Biochemist: The target is a DUF1048 domain-containing protein from Amylolactobacillus.

Its sequence is: MENILKKLVGDKKEYSEYKARLAKLPHDYAVAYAAIERYIYNFAAGDGIMTVIYDGLGIFEQAAADNVPLKDVVGEDSVEFATELVNNYPEQMWIVKQQNKLRRTIKELE

The starting minibinder is: SKKNRKLTKEDKEEIKKKEKEIKQLEKEIKELKKKIKNLPPSQEKEAAKKRRKIWYKQLRIKYLKRLIKKIQ

Folding the sequences together gives this model.
Amino acid sequence: MENILKKLVGDKKEYSEYKARLAKLPHDYAVAYAAIERYIYNFAAGDGIMTVIYDGLGIFEQAAADNVPLKDVVGEDSVEFATELVNNYPEQMWIVKQQNKLRRTIKELE
Amino acid sequence: SKKNRKLTKEDKEEIKKKEKEIKQLEKEIKELKKKIKNLPPSQEKEAAKKRRKIWYKQLRIKYLKRLIKKIQ
Repeated sequence: MENILKKLVGDKKEYSEYKARLAKLPHDYAVAYAAIERYIYNFAAGDGIMTVIYDGLGIFEQAAADNVPLKDVVGEDSVEFATELVNNYPEQMWIVKQQNKLRRTIKELE
Repeated sequence: SKKNRKLTKEDKEEIKKKEKEIKQLEKEIKELKKKIKNLPPSQEKEAAKKRRKIWYKQLRIKYLKRLIKKIQ
């Protein structure tokens, strides 16, 4: 986690501001989003993944302000929720980079 | 540096493609909002599911707008 954070977080001030916003959430929302953040790091291909994490916090902030129950924010499968967040940023995913690398390798053999 | 960044033909085509996706996402969000409005209160689970879809699409729009700004 710590080594991944150092490699992924380019702007330490922005990350500190994010952590402050996260800490202001009601307890259960903050715990849930911190867990989602940790899960998302497994998909990281570079510091662009932080955009996913920062934007996703906005969903939780608005939901808490609107008194949306946490179960309705994340749904029945929190892994599905996190996966959908990440899939909105395909250019930041290592798997997409690997797919493109394979495509280029095979095309170059023609 | 003060690069006088001039948009290439490829840059303009990429922006247009992203703007088209944004418009389609905005249309899909509008339709989802209509569907939520028409759900009875007893369908709160289904409404929440559609609201999550709206949130994902709004994030995609935000990201696409950032990519357009980077090109420009």

Structural biologist: Every structure and binding effect we discuss is a computational prediction, not a measurement.

Biochemist: The first round makes the binder mutation Lys45Ala. Is predicted binding better, worse or the same?

Structural biologist: About the same. Lys45, on the binder's second helix, forms a salt bridge with target Glu76, while alanine makes no lasting contact. That bridge apparently contributes little. The starting design remains the current lead.

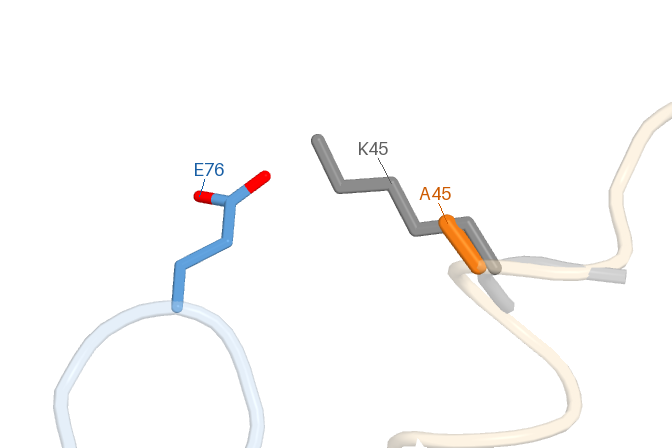
Lys45Ala near target Glu76, with the old side chain gray, the new one orange and target residues blue. Only one of the repeated predictions is pictured each time, with dashes for its possible hydrogen bonds; a bond that most other predictions lack is treated as absent in the text.

Biochemist: Is Tyr56Leu, on the same helix, worth pursuing?

Structural biologist: Yes, it is predicted to bind better. Tyrosine lies against target Phe81, Glu84 and Leu85. Leucine gives up Phe81 but keeps the others, along with a backbone hydrogen bond to target Asn88. Elsewhere, binder Tyr63 reaches target Gln92, and binder Lys62 loses target Asp55. A more compact hydrophobic side chain may let the helix settle better. Leu56 is carried forward in the current lead.

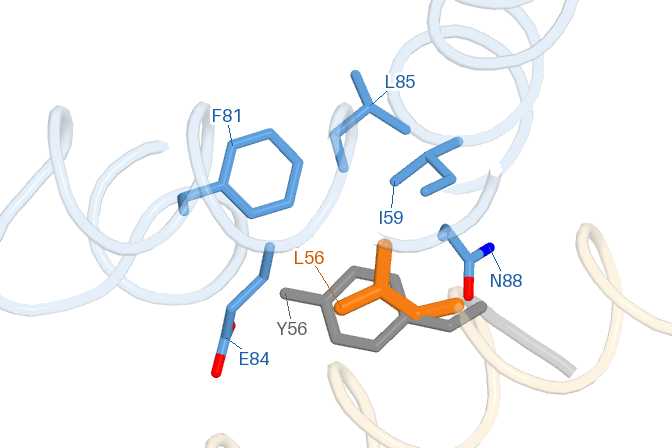
Tyr56Leu with target Phe81, Glu84, Leu85 and Asn88.

Biochemist: Should Leu59Ala count as a downgrade from the current lead?

Structural biologist: No, it is modelled as a lateral move. Binder Leu59 rests on target Asp55 and Ile59, whereas alanine only grazes the surface. New contacts, from binder Trp55 to target Val68 and binder Leu56 to target Asn88, may compensate. Leucine stays.

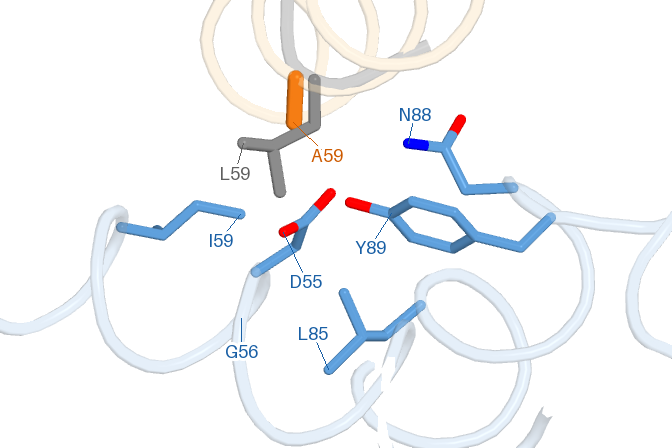
Leu59Ala with target Asp55, Ile59, Asn88 and Tyr89.

Biochemist: How does Trp55Tyr affect the thermodynamic favorability of binding?

Structural biologist: It is predicted to go down. Tryptophan covers the target's hydrophobic Ile59 and Val73. Tyrosine keeps Ile59 but trades Val73 for target Gln62 and a hydrogen bond to Asp66, and binder Arg52 also changes partners. The polar contacts probably cannot replace the broad ring's nonpolar coverage, so tryptophan is retained.

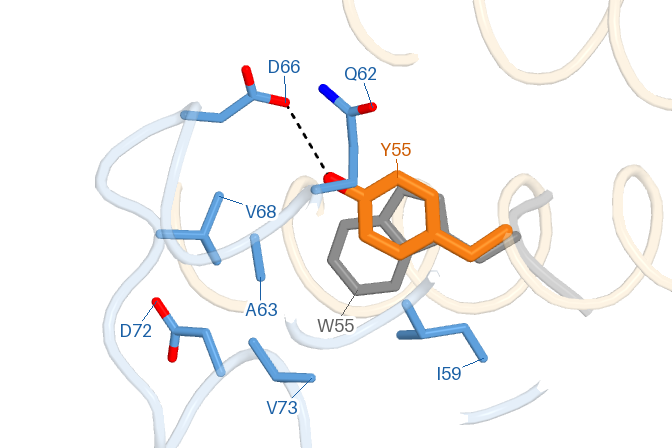
Trp55Tyr with target Ile59, Gln62, Asp66 and Val73.

Biochemist: Does Arg60Pro lose or gain affinity?

Structural biologist: It loses a great deal of predicted affinity. Arginine hydrogen-bonds to the backbone of target Asn88, lies against Asn88 and Pro90, and forms a salt bridge with Glu91. Proline merely rests against Asn88. Lacking a backbone amide hydrogen, it may also distort the second helix.

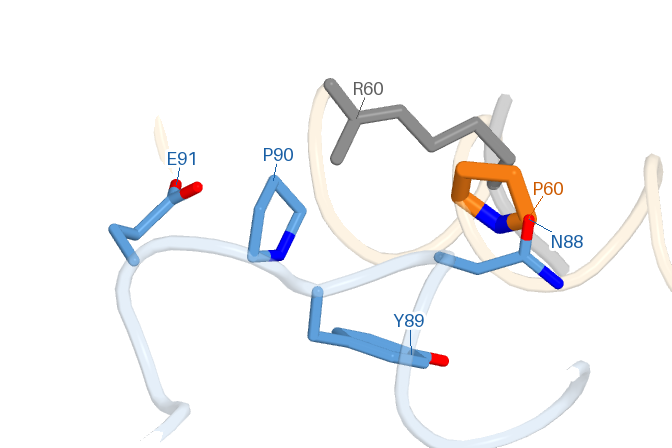
Arg60Pro with target Asn88, Pro90 and Glu91.

Biochemist: Is Arg60Lys better than the current lead, worse or the same?

Structural biologist: Worse, by the prediction. Lysine preserves the charge and the hydrogen bond to target Asn88, but loses Pro90 and the Glu91 salt bridge. Binder Tyr63 and Leu67 also lose some packing. Positive charge alone seems insufficient, perhaps because arginine's longer reach and flat guanidinium group serve several partners at once.

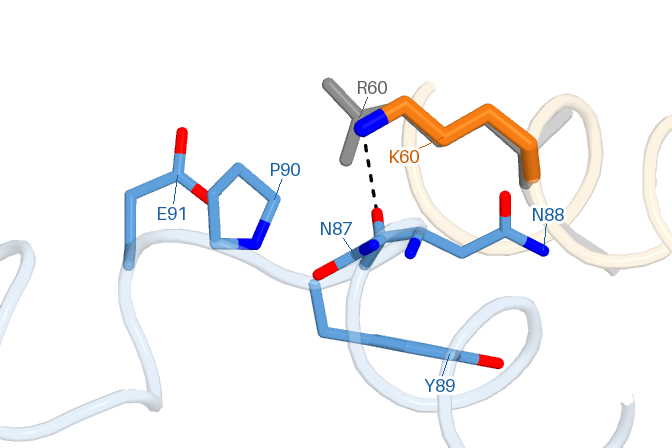
Arg60Lys with target Asn88, Pro90 and Glu91.

Biochemist: Is Arg60Val worth pursuing for binding?

Structural biologist: No, it is expected to bind far worse. The variant cannot be placed reliably on the target, so there are no new contacts to interpret. A short, nonpolar side chain presumably cannot reproduce arginine's links to target Asn88 and Glu91. Arg60 stays.

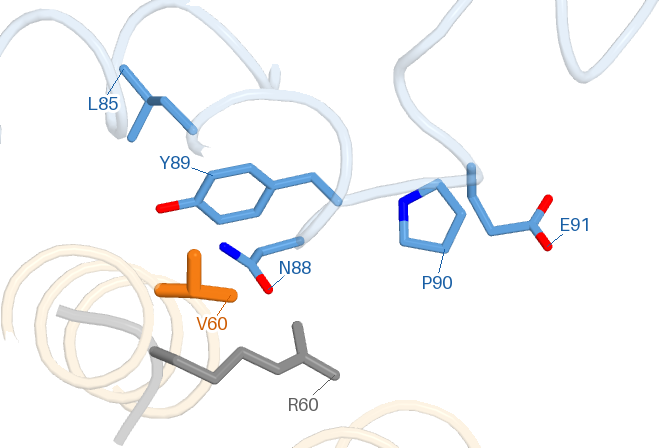
Arg60Val with target Asn88, Tyr89, Pro90 and Glu91.

Biochemist: Would Ala48Asn be a downgrade?

Structural biologist: No, computed binding is essentially level. Early in the second helix, alanine touches target Asp72. Asparagine adds a hydrogen bond to it and reaches target Val68. However, binder Arg52 rearranges its contacts and binder Lys45 loses its salt bridge, so gains and losses may cancel. The mutation is not kept.

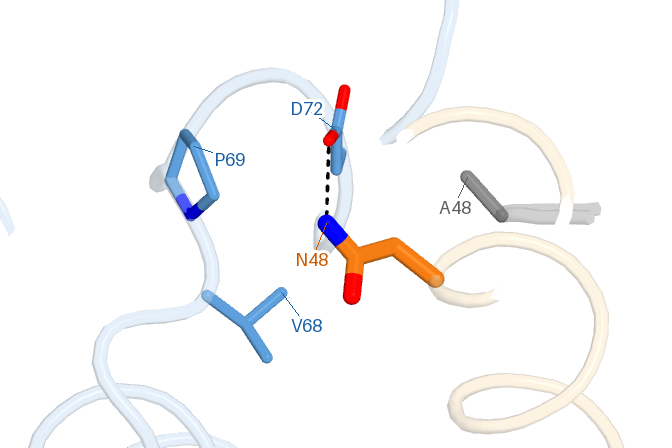
Ala48Asn with target Val68, Pro69 and Asp72.

Biochemist: What does Tyr63Lys do to the favorability of binding?

Structural biologist: It falls sharply in the prediction. Tyrosine, late in the second helix, sits against target Thr51, Tyr89, Glu91 and Gln92, and hydrogen-bonds to Gln92. Lysine retains only Tyr89. A flexible, charged chain appears to be a poor substitute for the ring, even though binder Lys62 regains its bridge to target Asp55.

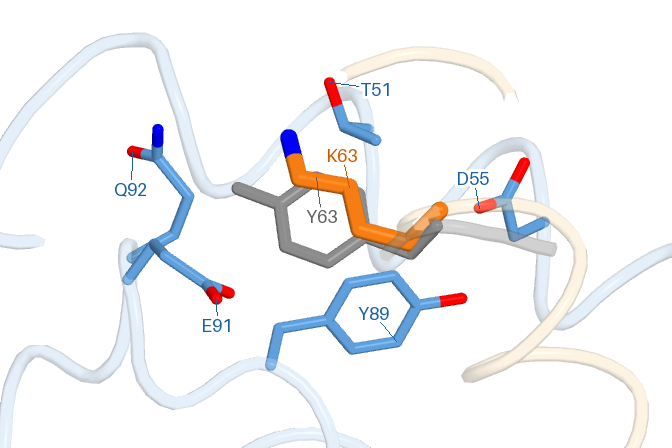
Tyr63Lys with target Thr51, Tyr89, Glu91 and Gln92.

Biochemist: The next round tries Glu13Leu. Does it gain or lose affinity?

Structural biologist: Neither, as modelled. This position is on the binder's first helix, and neither side chain makes a persistent contact with the target, which probably explains the indifference. The current lead stands.

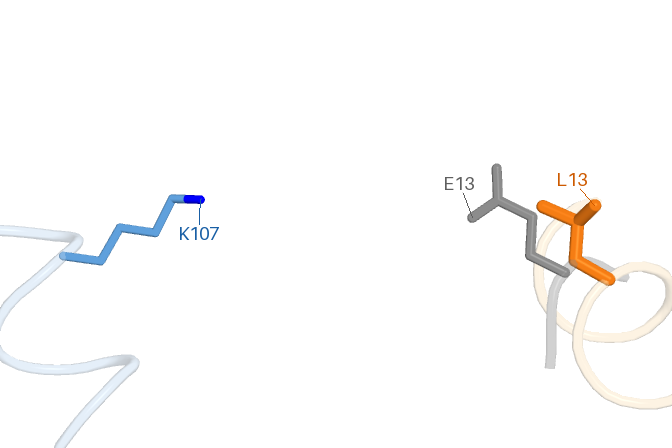
Glu13Leu with target Lys107.

Biochemist: Does Leu59Ile come out better, worse or the same?

Structural biologist: Predicted binding is worse. Isoleucine keeps leucine's contacts with target Asp55 and Ile59 and adds Tyr89, but binder Tyr63 and Leu67 both lose target Glu91. Since alanine is tolerated here, the trouble may be shape: branching next to the backbone could nudge the helix out of position. Leucine remains.

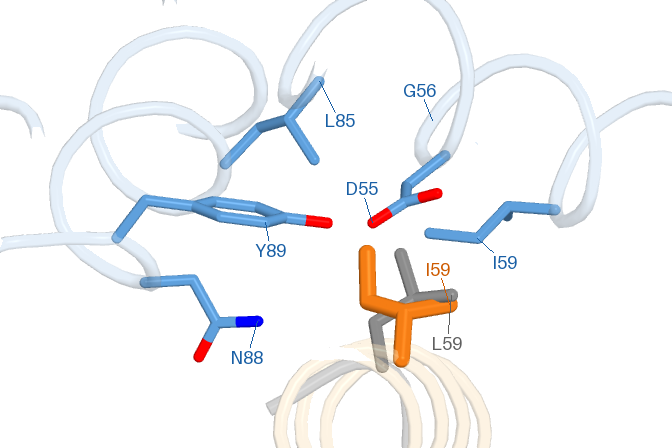
Binder mutation Leu59Ile with target Asp55, Ile59 and Tyr89.

Biochemist: Is Leu56Lys worth taking further?

Structural biologist: No, it is predicted to bind much worse. Lysine forms a salt bridge with target Glu84 and touches Phe81, but loses Leu85 and the backbone hydrogen bond to Asn88. Binder Arg60, Tyr63 and Leu67 each lose some packing too. The new ion pair apparently cannot pay for putting a charge on this partly hydrophobic patch.

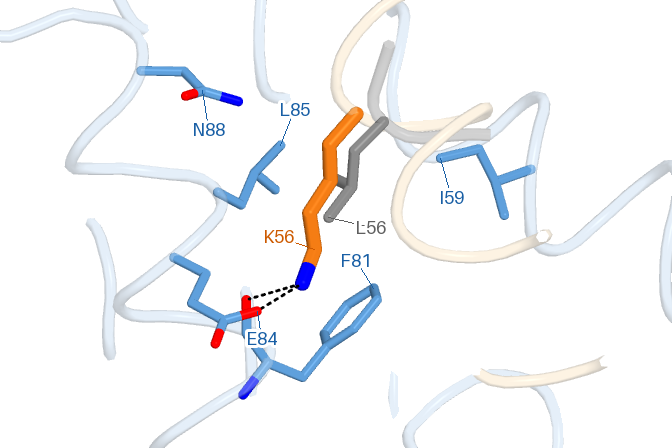
Leu56Lys with target Phe81, Glu84 and Leu85.

Biochemist: Should we consider Arg66Tyr a downgrade?

Structural biologist: Yes, a predicted downgrade. Near the end of the second helix, arginine forms a salt bridge with target Asp55, while neutral tyrosine finds no stable partner. Binder Lys62 picks up a bridge to Asp55, but that does not seem to make up the loss. Arg66 stays.

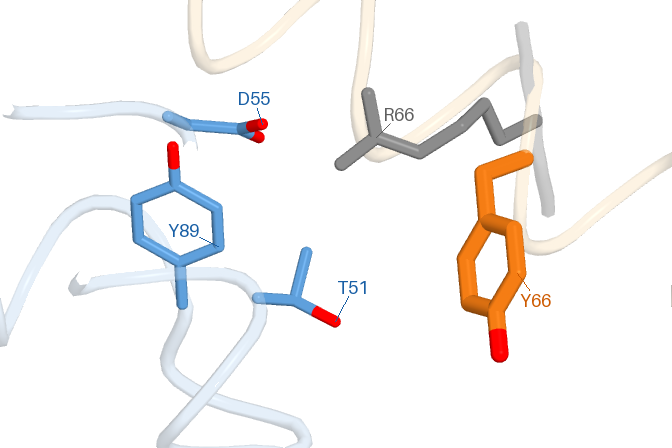
Arg66Tyr with target Thr51, Asp55 and Tyr89.

Biochemist: How is the favorability of binding affected by Leu56Ala?

Structural biologist: It is computed to drop steeply. Alanine loses leucine's hold on target Glu84 and Leu85 and only brushes Asn88. Binder Arg52 and Leu59 gain contacts, while binder Arg60, Tyr63 and Leu67 lose some. Taken with tyrosine and lysine, this suggests that the site needs hydrophobic bulk, with leucine fitting best of those tried.

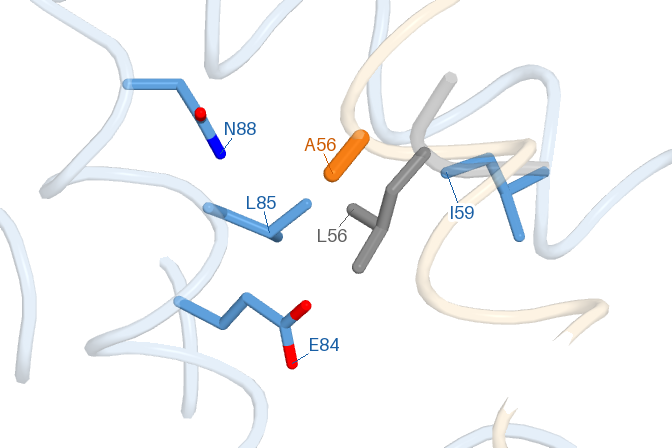
Leu56Ala with target Glu84, Leu85 and Asn88.

Biochemist: Does Tyr63His lose or gain affinity against the current lead?

Structural biologist: It gains predicted affinity. Histidine gives up target Thr51 and Glu91 but still lies against Tyr89 and Gln92 and hydrogen-bonds to Gln92. Binder Lys62 recovers its salt bridge with target Asp55, and binder Glu44 no longer sits near the like-charged target Asp72. The smaller ring may keep what lysine could not while allowing better charge pairing elsewhere. His63 joins Leu56 in the current lead.

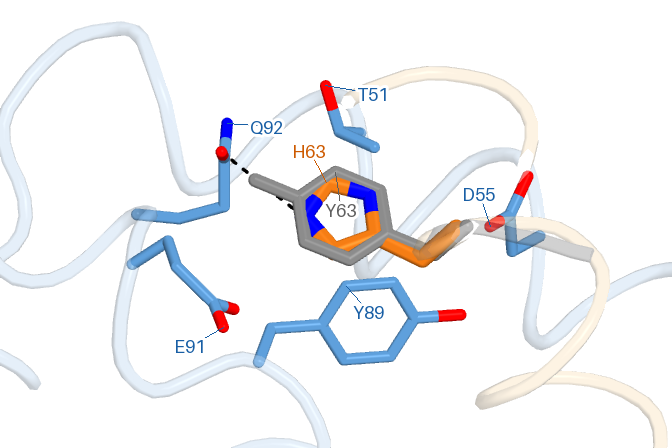
Tyr63His with target Thr51, Tyr89, Glu91 and Gln92.

Biochemist: Is Arg52Thr better than that design, worse or the same?

Structural biologist: Worse, as modelled. This second-helix arginine hydrogen-bonds to the backbone of target Asp72 and lies along Val73 and Gly75. Threonine bonds to the backbones of both Asp72 and Val73 and touches target Phe81, but loses arginine's packing. The long side chain's coverage may matter more than an added hydrogen bond, and arginine stays.

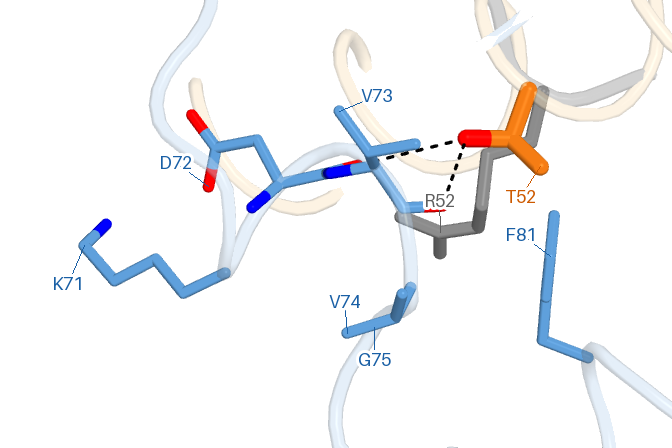
Arg52Thr with target Asp72, Val73, Gly75 and Phe81.

Biochemist: Is Lys37Ala worth pursuing?

Structural biologist: Not for binding, which is predicted to be about unchanged. Neither lysine nor alanine steadily engages the target from this first-helix position, so there is probably little to gain or lose. The mutation is left out.

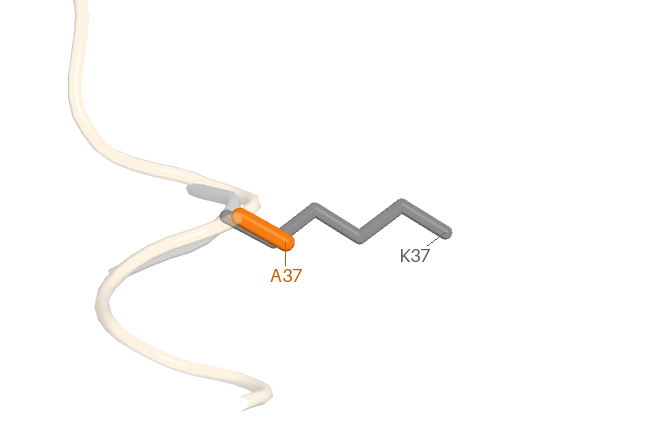
Lys37Ala, with no target residue near enough to draw.

Biochemist: Which design is best overall?

Structural biologist: The one carrying Tyr56Leu and Tyr63His. It is predicted to bind far better than the starting design, and its interface is modelled with confidence.

Its sequence is: SKKNRKLTKEDKEEIKKKEKEIKQLEKEIKELKKKIKNLPPSQEKEAAKKRRKIWLKQLRIKHLKRLIKKIQ

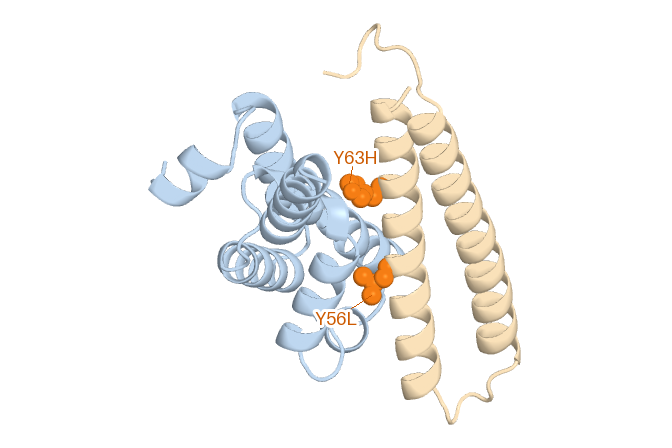
The whole final complex, with the target pale blue, the binder pale orange, and binder Leu56 and His63 as orange spheres.

Biochemist: What does this target want from a binder?

Structural biologist: The predictions favor one helical face with a hydrophobic center and polar anchors around it. At the center, they favor a broad aromatic at binder position 55, where tryptophan covers target Ile59, Ala63, Val68 and Val73, and a medium-sized hydrophobe at 56, where leucine meets target Glu84 and Leu85. At binder position 63 they favor a ring that can hydrogen-bond to target Gln92, with histidine ahead of tyrosine. Arginine is preferred at binder position 52 for the target stretch from Asp72 to Gly75, at 60 for target Asn88 and Glu91, and at 66 for target Asp55.

In the binder, the predictions argue most strongly against alanine or lysine at 56, proline or valine at 60, and lysine at 63. Even the conservative Trp55Tyr, Leu59Ile and Arg60Lys cost predicted affinity, while the mutations tried at 13, 37, 45 and 48 make little difference. An added hydrogen bond or salt bridge does not ensure a predicted gain, so judge it by what happens to the packing around it.